A tryptophan stands out on one helix of our target, a toxin from Cytophagales, with acidic side chains close by. The binder is a nanobody of 125 residues.

Target sequence: MTKYEMTKRAARDIEDIWDYTVSEWSLNQAEKYTDGLFWCFDSIADGGIEGKPVDHVRPGYKKASYGKHLIFFRVAVSGVIEIIRVLHSSMDIKSRLRDEH

Starting nanobody: EVQLVESGGGVVQPGGSLRLSCAASGFTFSDGLSYWYRQAAGIERELIAYISSSGKTSYVDSVKGRFTISRDNSENTMYLQMNSLRAEDTGLYYCARWRFPTRGSDDPDSDYKHWGQGTLVTVSS

Co-folded model of the target and the binder:
Amino acid sequence: MTKYEMTKRAARDIEDIWDYTVSEWSLNQAEKYTDGLFWCFDSIADGGIEGKPVDHVRPGYKKASYGKHLIFFRVAVSGVIEIIRVLHSSMDIKSRLRDEH
Amino acid sequence: EVQLVESGGGVVQPGGSLRLSCAASGFTFSDGLSYWYRQAAGIERELIAYISSSGKTSYVDSVKGRFTISRDNSENTMYLQMNSLRAEDTGLYYCARWRFPTRGSDDPDSDYKHWGQGTLVTVSS
Repeated sequence: MTKYEMTKRAARDIEDIWDYTVSEWSLNQAEKYTDGLFWCFDSIADGGIEGKPVDHVRPGYKKASYGKHLIFFRVAVSGVIEIIRVLHSSMDIKSRLRDEH
Repeated sequence: EVQLVESGGGVVQPGGSLRLSCAASGFTFSDGLSYWYRQAAGIERELIAYISSSGKTSYVDSVKGRFTISRDNSENTMYLQMNSLRAEDTGLYYCARWRFPTRGSDDPDSDYKHWGQGTLVTVSS
């Protein structure tokens, strides 16, 4: 049973992070970073990471940090955790989350 | 259903060459990120090579210059050409693809990394 799901845009965010990390560092570093990111998704789904509300940006959304990135998520109507976006902490968060419309 | 089937493994002397193949069904290699991993006895599976949807490649230092990952889009097949093989290259070789659990995905039980069954490469004198 899937413990969580993600938007197509979140999947694209992760692929972009992979490509950037491989191009800037190494294949091993990119894999290690990405494994940690997915560990965070599992921990969010299991309740090990609660996240912080970001209702001022989008009602019902929460965020968690991993490395240089912020993981934005919510509880979907099905009750399953949904990973909405994975954004670099230096990005304009409000603008990027509005684009999710 | 996504399936990955490796082939081409065998026994080879040090300095020899092998070409591994990975046939895919249920997805197209050119649509995503594809990988080769290997696993020696007593060691965790390690990533060794990567090819992007656009054909860009990257390798770990231990195989760089000796191994070449490639893809034939018309056959939906990925390859690993292994030259100048060494004893430490012995192990099971897996092709792999990353898949994310997006809404509508029908693969709820899998890790985001998907592998084949592996093909055994033995480098011995």

Numbering runs sequentially along each chain, without an antibody scheme. The tryptophan is target W18, and binder L33, Y35, Y50 and W98 start out around it, while CDR3 reaches the target strand at Y4, E5 and M6. All structures and outcomes here are computed predictions, and none comes from an experiment. Each mutant is built on the best design so far, the incumbent, and compared with it.

## Mutant 1: Beside the strand

What happens when a CDR3 proline becomes lysine, P101→K?

Result: Predicted affinity is about the same, so the starting design stays. Proline rests against target Y4, E5 and M6. Lysine gives up that packing but keeps the backbone hydrogen bond with M6, a link that needs no proline ring.

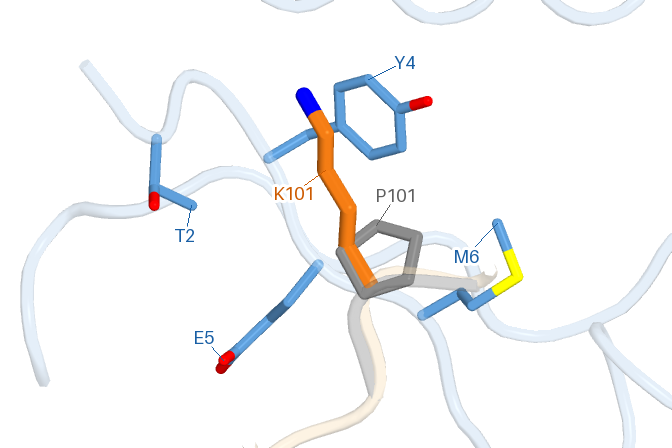
P101→K is shown with the old side chain in gray, the new one in orange, and target T2, Y4, E5 and M6 in blue. The close-ups each come from a single predicted structure, whose polar contacts are dashed; a bond that most other predictions lack is treated as absent in the text.

## Mutant 2: Across the three loops

How does that lysine fare in company, as D31→Y/K56→R/P101→K/T102→I?

Result: This mutant ranks higher and becomes the incumbent. Binder positions 31 and 102, previously making little or no contact, now pack against target K8. R56 forms salt bridges with target E15, D16 and D19, where lysine had no lasting partner, and K101 pairs with target E5. Binder R103 also gains a backbone hydrogen bond with target M6. Positive charges plausibly suit these acidic patches, but no single mutation can take the credit.

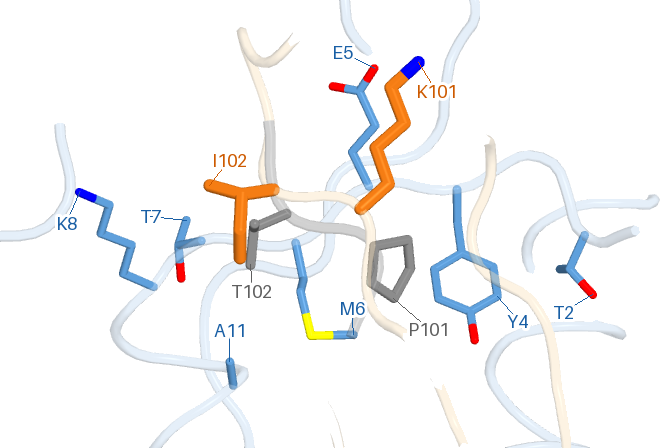
P101→K/T102→I is shown beside target E5, M6, T7 and K8.

## Mutant 3: Another CDR3 proline

Does P108→T make a difference?

Result: It is predicted to be harmful and is dropped. Neither residue holds a contact with the target, yet binder W98 leaves target F38, S110 stops packing on target Y4, and other contacts form. Perhaps proline helps shape the loop.

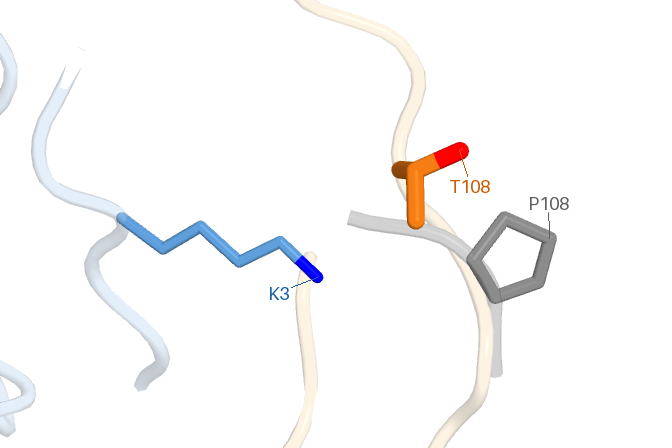
P108→T is shown with target K3.

## Mutant 4: Reversing a charge

What comes of trading an acid for a base with D111→R?

Result: The ranking hardly moves, and the incumbent stays. Aspartate has no regular partner, whereas arginine forms salt bridges with target D42 and D46. Meanwhile binder K101 loses its bridge to target E5. New charge pairs need not bring a net gain.

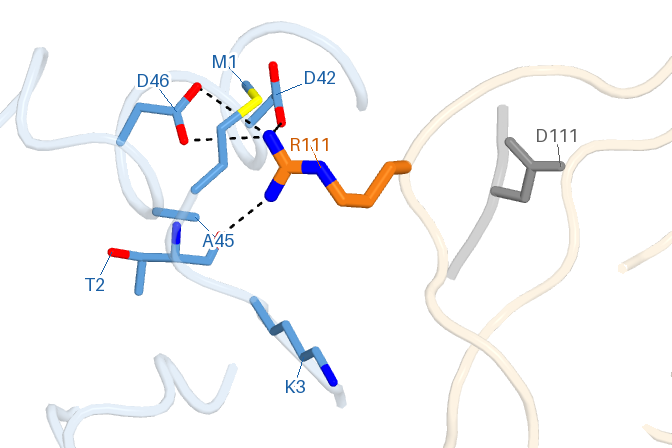
D111→R appears with target K3, D42, A45 and D46.

## Mutant 5: Charges and a proline

Where would you place S53→R/K101→P/S110→D/Y112→R?

Result: Far below the incumbent, a large predicted loss. Binder R53 replaces serine's hydrogen bonds to target E15 with a salt bridge, but lies near the like charge of target R12. P101 regains its strand packing, D110 lets go of target Y4, and R112 exchanges target D35 for D42. Repulsion and lost hydrogen bonds may both contribute, though we cannot separate them.

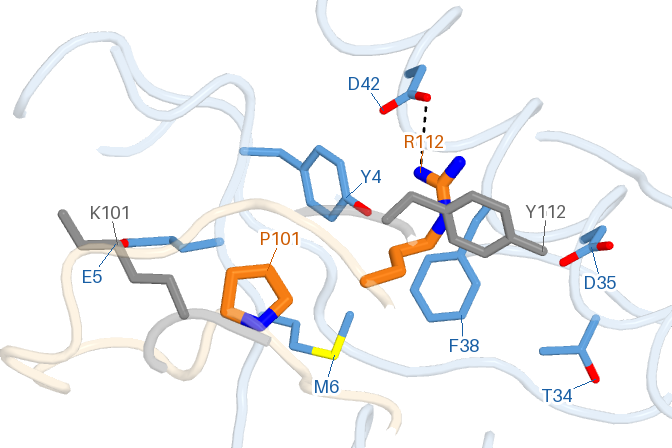
K101→P/Y112→R is drawn with target Y4, M6, D35, F38 and D42.

## Mutant 6: Serine to histidine

What if position 110 changes alone, as S110→H?

Result: Predicted affinity is lower, so serine stays. Both residues pack on target Y4, but serine hydrogen-bonds to its backbone and histidine to its side chain. Binder K101 also loses its salt bridge to target E5. A small hydroxyl may fit the strand's edge better than a ring.

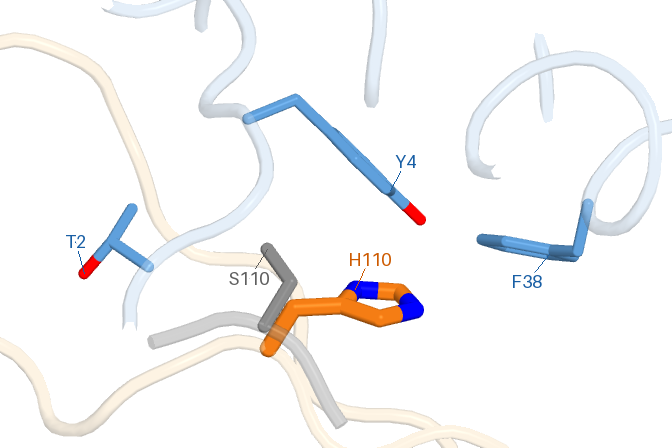
S110→H is shown with target T2, Y4 and F38.

## Mutant 7: Removing a hydroxyl

How does the interface take Y35→F?

Result: The mutation is predicted to be harmless, but brings no clear gain and is not kept. Either ring lies against target W18, which suggests that the hydroxyl adds little.

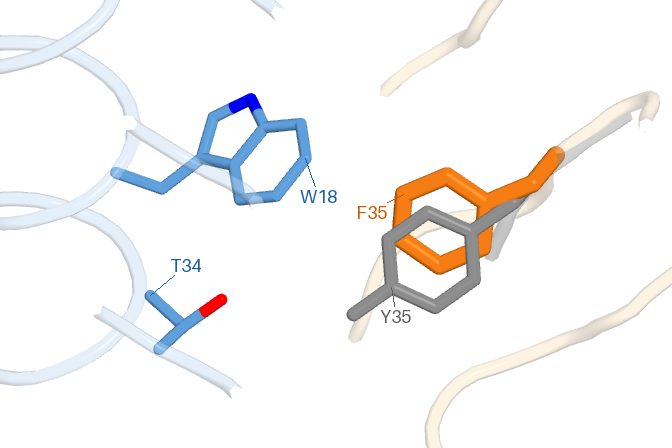
Y35→F appears beside target W18 and T34.

## Mutant 8: From ring to branch

What do you expect from Y112→I?

Result: It ranks lower and is set aside. Tyrosine hydrogen-bonds to target D35 and packs on D35 and F38, while isoleucine touches target W39 instead. The bridge from binder K101 to target E5 goes too. In this incumbent, the new contact apparently fails to repay the losses.

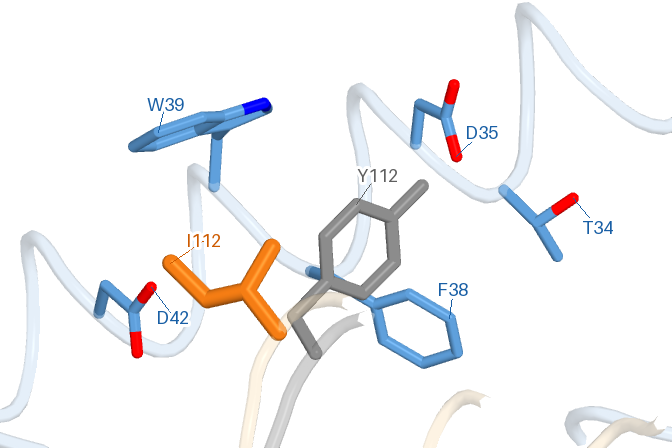
Y112→I is shown with target D35, F38 and W39.

## Mutant 9: Reworking CDR1 and CDR2

Which way does Y31→L/G32→H/Y35→M/S53→I go?

Result: The set is expected to hurt, and none of it is kept. Binder L31 loses tyrosine's contact with target K8, and H32 finds no steady partner. M35 still meets target W18, while I53 retains only the backbone hydrogen bond to target E15. The losses at 31 and 53 are plausible causes, though neither is isolated here.

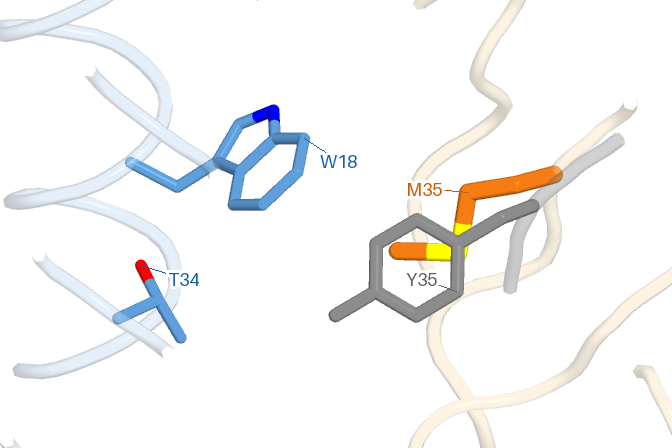
Y35→M is drawn with target W18 and T34.

## Mutant 10: Leucine to methionine

Does a swap as conservative as L33→M register?

Result: Yes, predicted affinity is higher, and we have a new incumbent. Leucine lies against target E15, whereas methionine reaches target W18. A flexible, sulfur-bearing chain often sits well on an aromatic ring, which may explain the gain. It comes even though binder K101 loses its salt bridge to target E5.

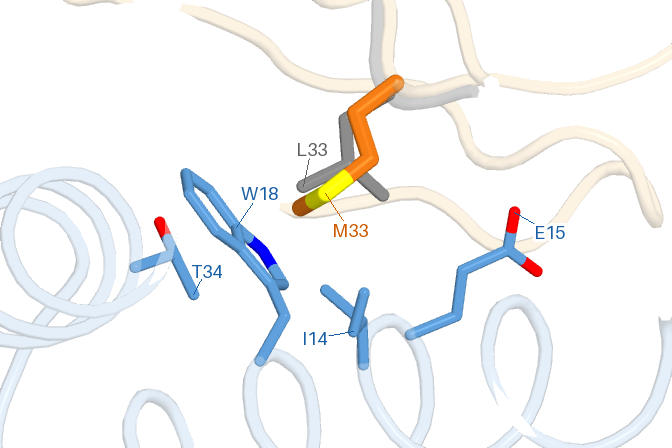
L33→M is shown among target I14, E15, W18 and T34.

## Mutant 11: Position 112 again

With binder M33 in place, what does Y112→I do?

Result: This time it is predicted to be neutral, and the incumbent keeps its tyrosine. Isoleucine again gives up target D35 and F38, and only grazes D42. However, binder M33 now packs on target I14, T34 and F38, possibly compensating. A mutation's effect can depend on the rest of the design.

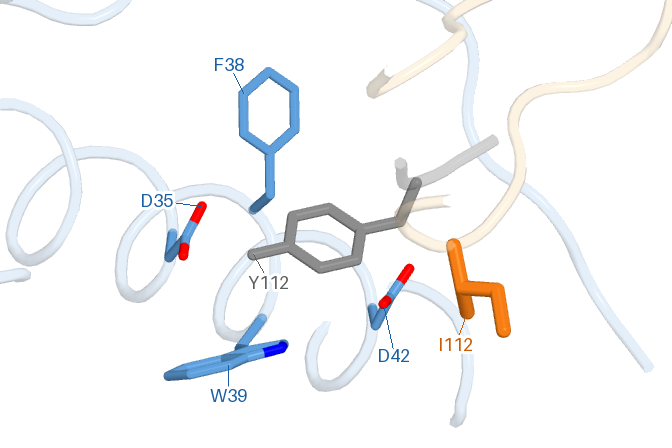
Y112→I appears with target D35, F38, W39 and D42.

## Mutant 12: Smaller side chains

How should Y31→Q/I102→T/R103→N/Y112→V rank?

Result: It ranks far lower and is discarded. Binder Q31 and V112 lose the tyrosines' contacts, although T102 still touches target K8. N103 hydrogen-bonds to target E82 but lacks arginine's salt bridge there and its backbone bond with target M6. Binder R56 also loses its bridges to target D16 and D19. The damage is too widespread to assign to one mutation.

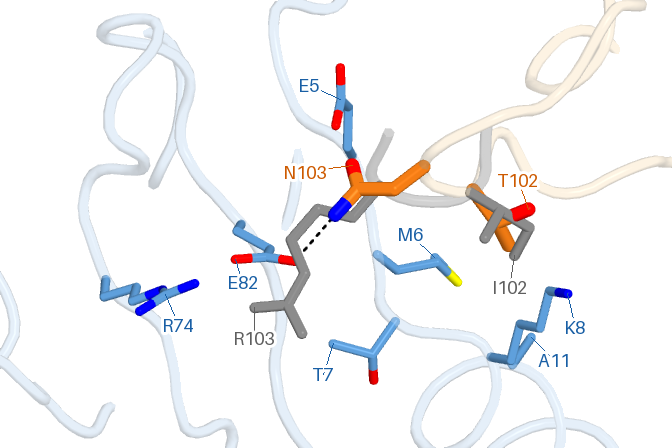
I102→T/R103→N is shown with target M6, K8, R74 and E82.

## Mutant 13: Aspartate at 31

What if Y31→D alone restores a starting residue?

Result: The reversion is a predicted loss, so tyrosine stays. Its ring packs on target K8, while aspartate makes no lasting contact. This isolates one mutation from mutant 2, and suggests that the position benefits from a side chain able to reach and cover the helix.

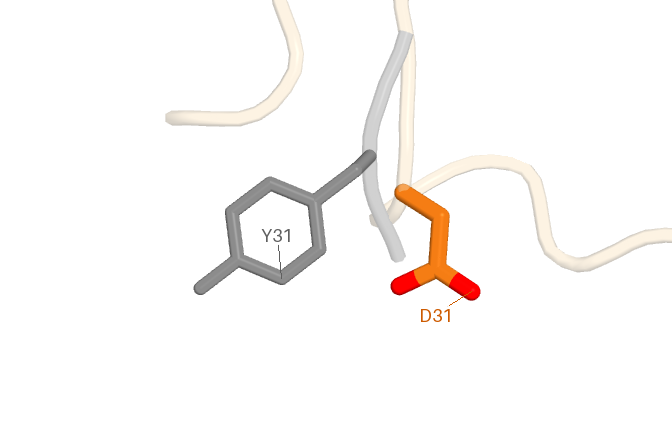
Y31→D is shown with the old binder laid onto the new pose, and no target residue near enough to draw.

## Mutant 14: Tryptophan to glutamine

What follows from W98→Q in CDR3?

Result: The mutation is expected to help, and this mutant becomes the incumbent. Tryptophan hydrogen-bonds to target Y4 and packs on target I14, T34, L37, F38 and F41, of which glutamine keeps only F38. Elsewhere, binder M33 gains target F38, Y31 moves from target K8 to A11, and S52 takes over from S53 in bonding to target E15. The contacts alone do not explain the gain, though less bulk may let the neighbours settle better.

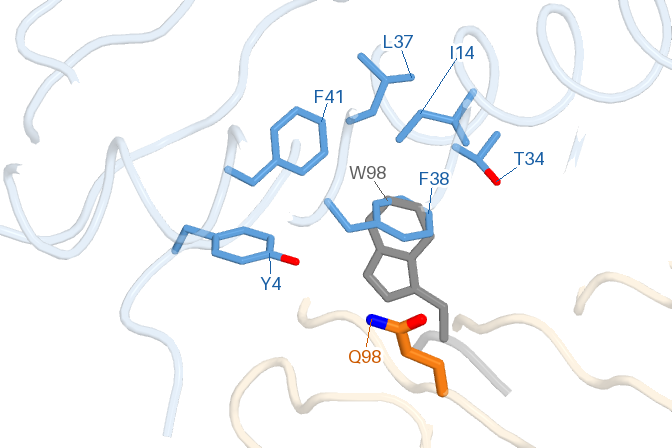
W98→Q is drawn among target Y4, I14, T34, L37, F38 and F41.

## Mutant 15: Adding a hydroxyl

Does F100→Y shift the balance?

Result: Predicted affinity is essentially unchanged, and phenylalanine stays. Both rings pack on target M6 and F38, with tyrosine touching target A11 in place of Y4. The shared aromatic packing is probably what counts.

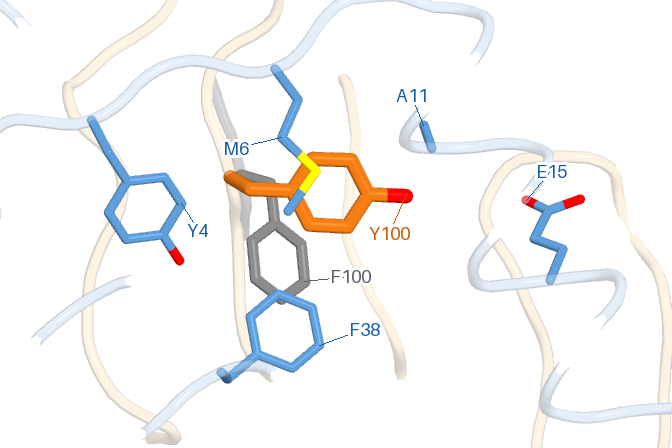
F100→Y is shown with target Y4, M6, A11 and F38.

## Mutant 16: Tyrosine to asparagine

What about Y50→N in CDR2?

Result: It ranks about level with the incumbent and is not adopted. Asparagine touches target W18 as tyrosine does, so this contact seems not to require a ring.

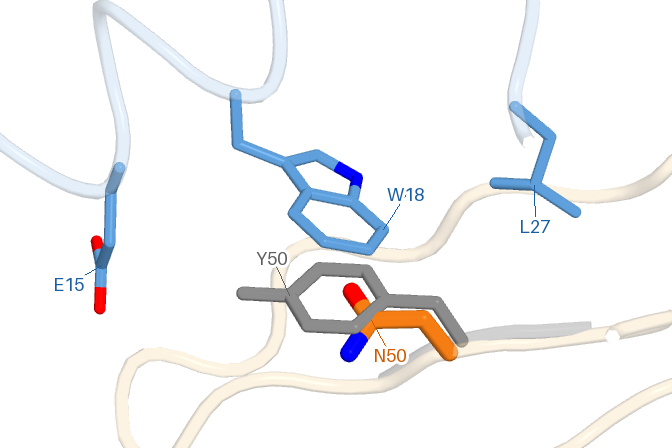
Y50→N appears with target E15, W18 and L27.

## Mutant 17: Arginine to serine

What is your prediction for R56→S?

Result: The swap is predicted to be harmless, though arginine stays. Serine merely brushes target D19, giving up the salt bridges to target E15, D16 and D19. Arginine also sits near target R12, so repulsion, along with the cost of shedding water, may offset its attractions.

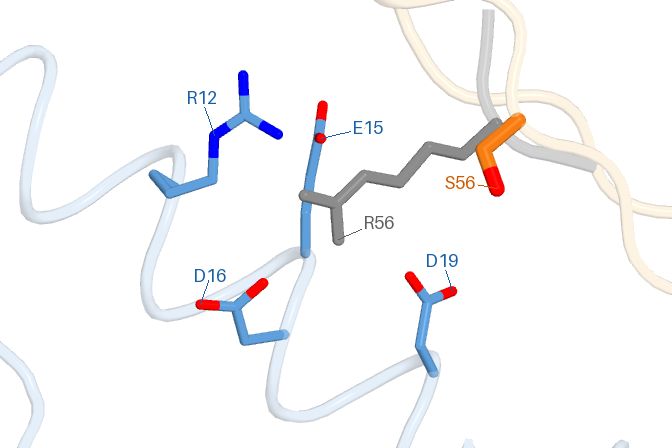
R56→S is shown with target R12, E15, D16 and D19.

## Mutant 18: Serine to lysine

Two residues along, what does S58→K do?

Result: Predicted affinity is far lower, and the incumbent stands. Lysine still packs on target V22 but loses serine's hydrogen bond to target W18, which binder Y50 picks up. Bonds around target E15 rearrange, and binder F100 leaves target Y4. A long, charged chain may be hard to accommodate here without disturbing the wider fit.

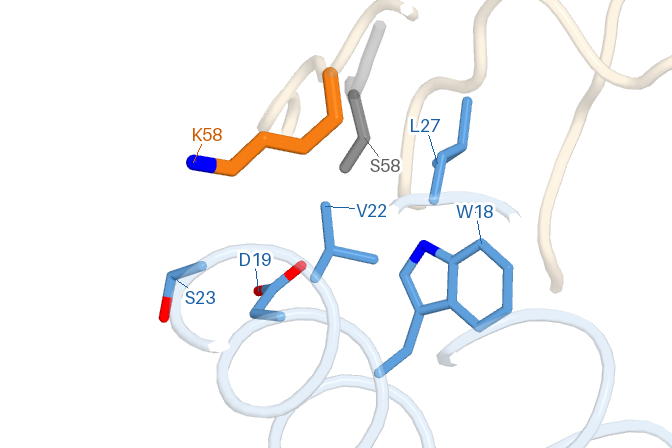
S58→K is drawn with target W18, D19, V22 and L27.

## Mutant 19: Hydrophobic substitutions

How does Y50→M/Q98→F/K101→L/I102→L compare?

Result: It is a large predicted loss and is not kept. The nanobody shifts on the target. Binder M50 adds target L27, F98 adds target T34, L101 trades target E5 for Y4, and L102 loses target M6. Binder M33 also leaves target F38. Renewed bulk at 98 would fit the lesson of mutant 14, but any of these mutations could contribute.

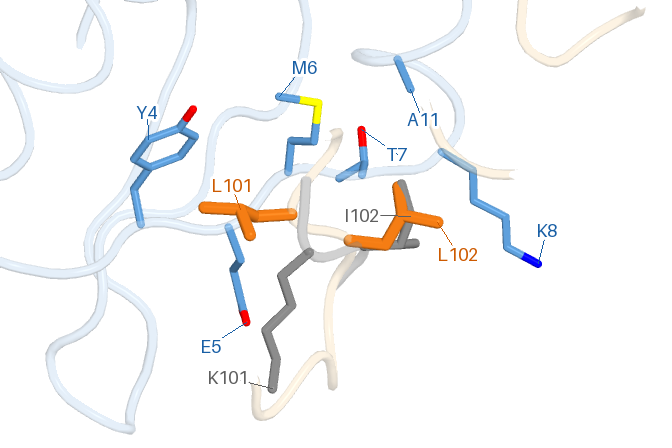
K101→L/I102→L is shown beside target Y4, E5, M6 and K8.

## What this target wants

The best design is mutant 14, which carries D31→Y/L33→M/K56→R/W98→Q/P101→K/T102→I. It ranks far higher than the start, and its interface is predicted with confidence.

Final nanobody: EVQLVESGGGVVQPGGSLRLSCAASGFTFSYGMSYWYRQAAGIERELIAYISSSGRTSYVDSVKGRFTISRDNSENTMYLQMNSLRAEDTGLYYCARQRFKIRGSDDPDSDYKHWGQGTLVTVSS

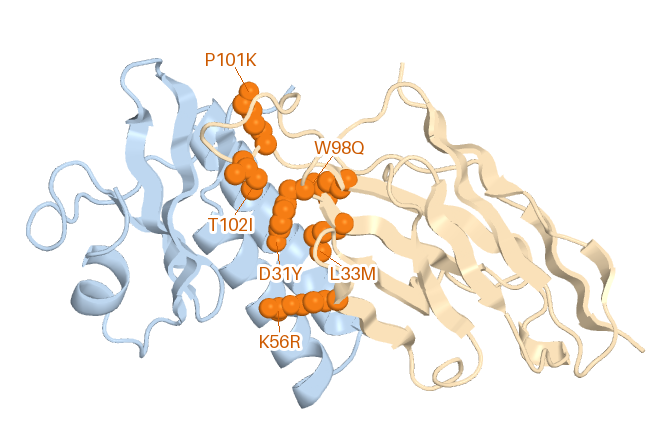
The whole complex shows the target in pale blue and the binder in pale orange, with side chains that differ from the start as orange spheres.

Around target W18 and F38, the predictions favor fit over bulk: flexible methionine at binder position 33, small, hydrogen-bonding serine at 58, and glutamine rather than tryptophan at 98. They prefer tyrosine to aspartate at 31, against the target helix. Either phenylalanine or tyrosine serves at binder 35 and 100.

Along the target strand, the favored design pairs the backbones of binder 101 and 103 with target M6, with serine at 110 for the backbone of target Y4 and proline at 108. Binder R103 meets target E82, while binder Y37 and K113 engage target E31, though none of these is tested alone. Binder 50, 56, 101 and 111 tolerate the single swaps tried, and the value of tyrosine at 112 depends on context.

The predictions argue against lysine at binder 58, histidine at 110 and threonine at 108. They also give little reason to add salt bridges or hydrophobic contacts for their own sake.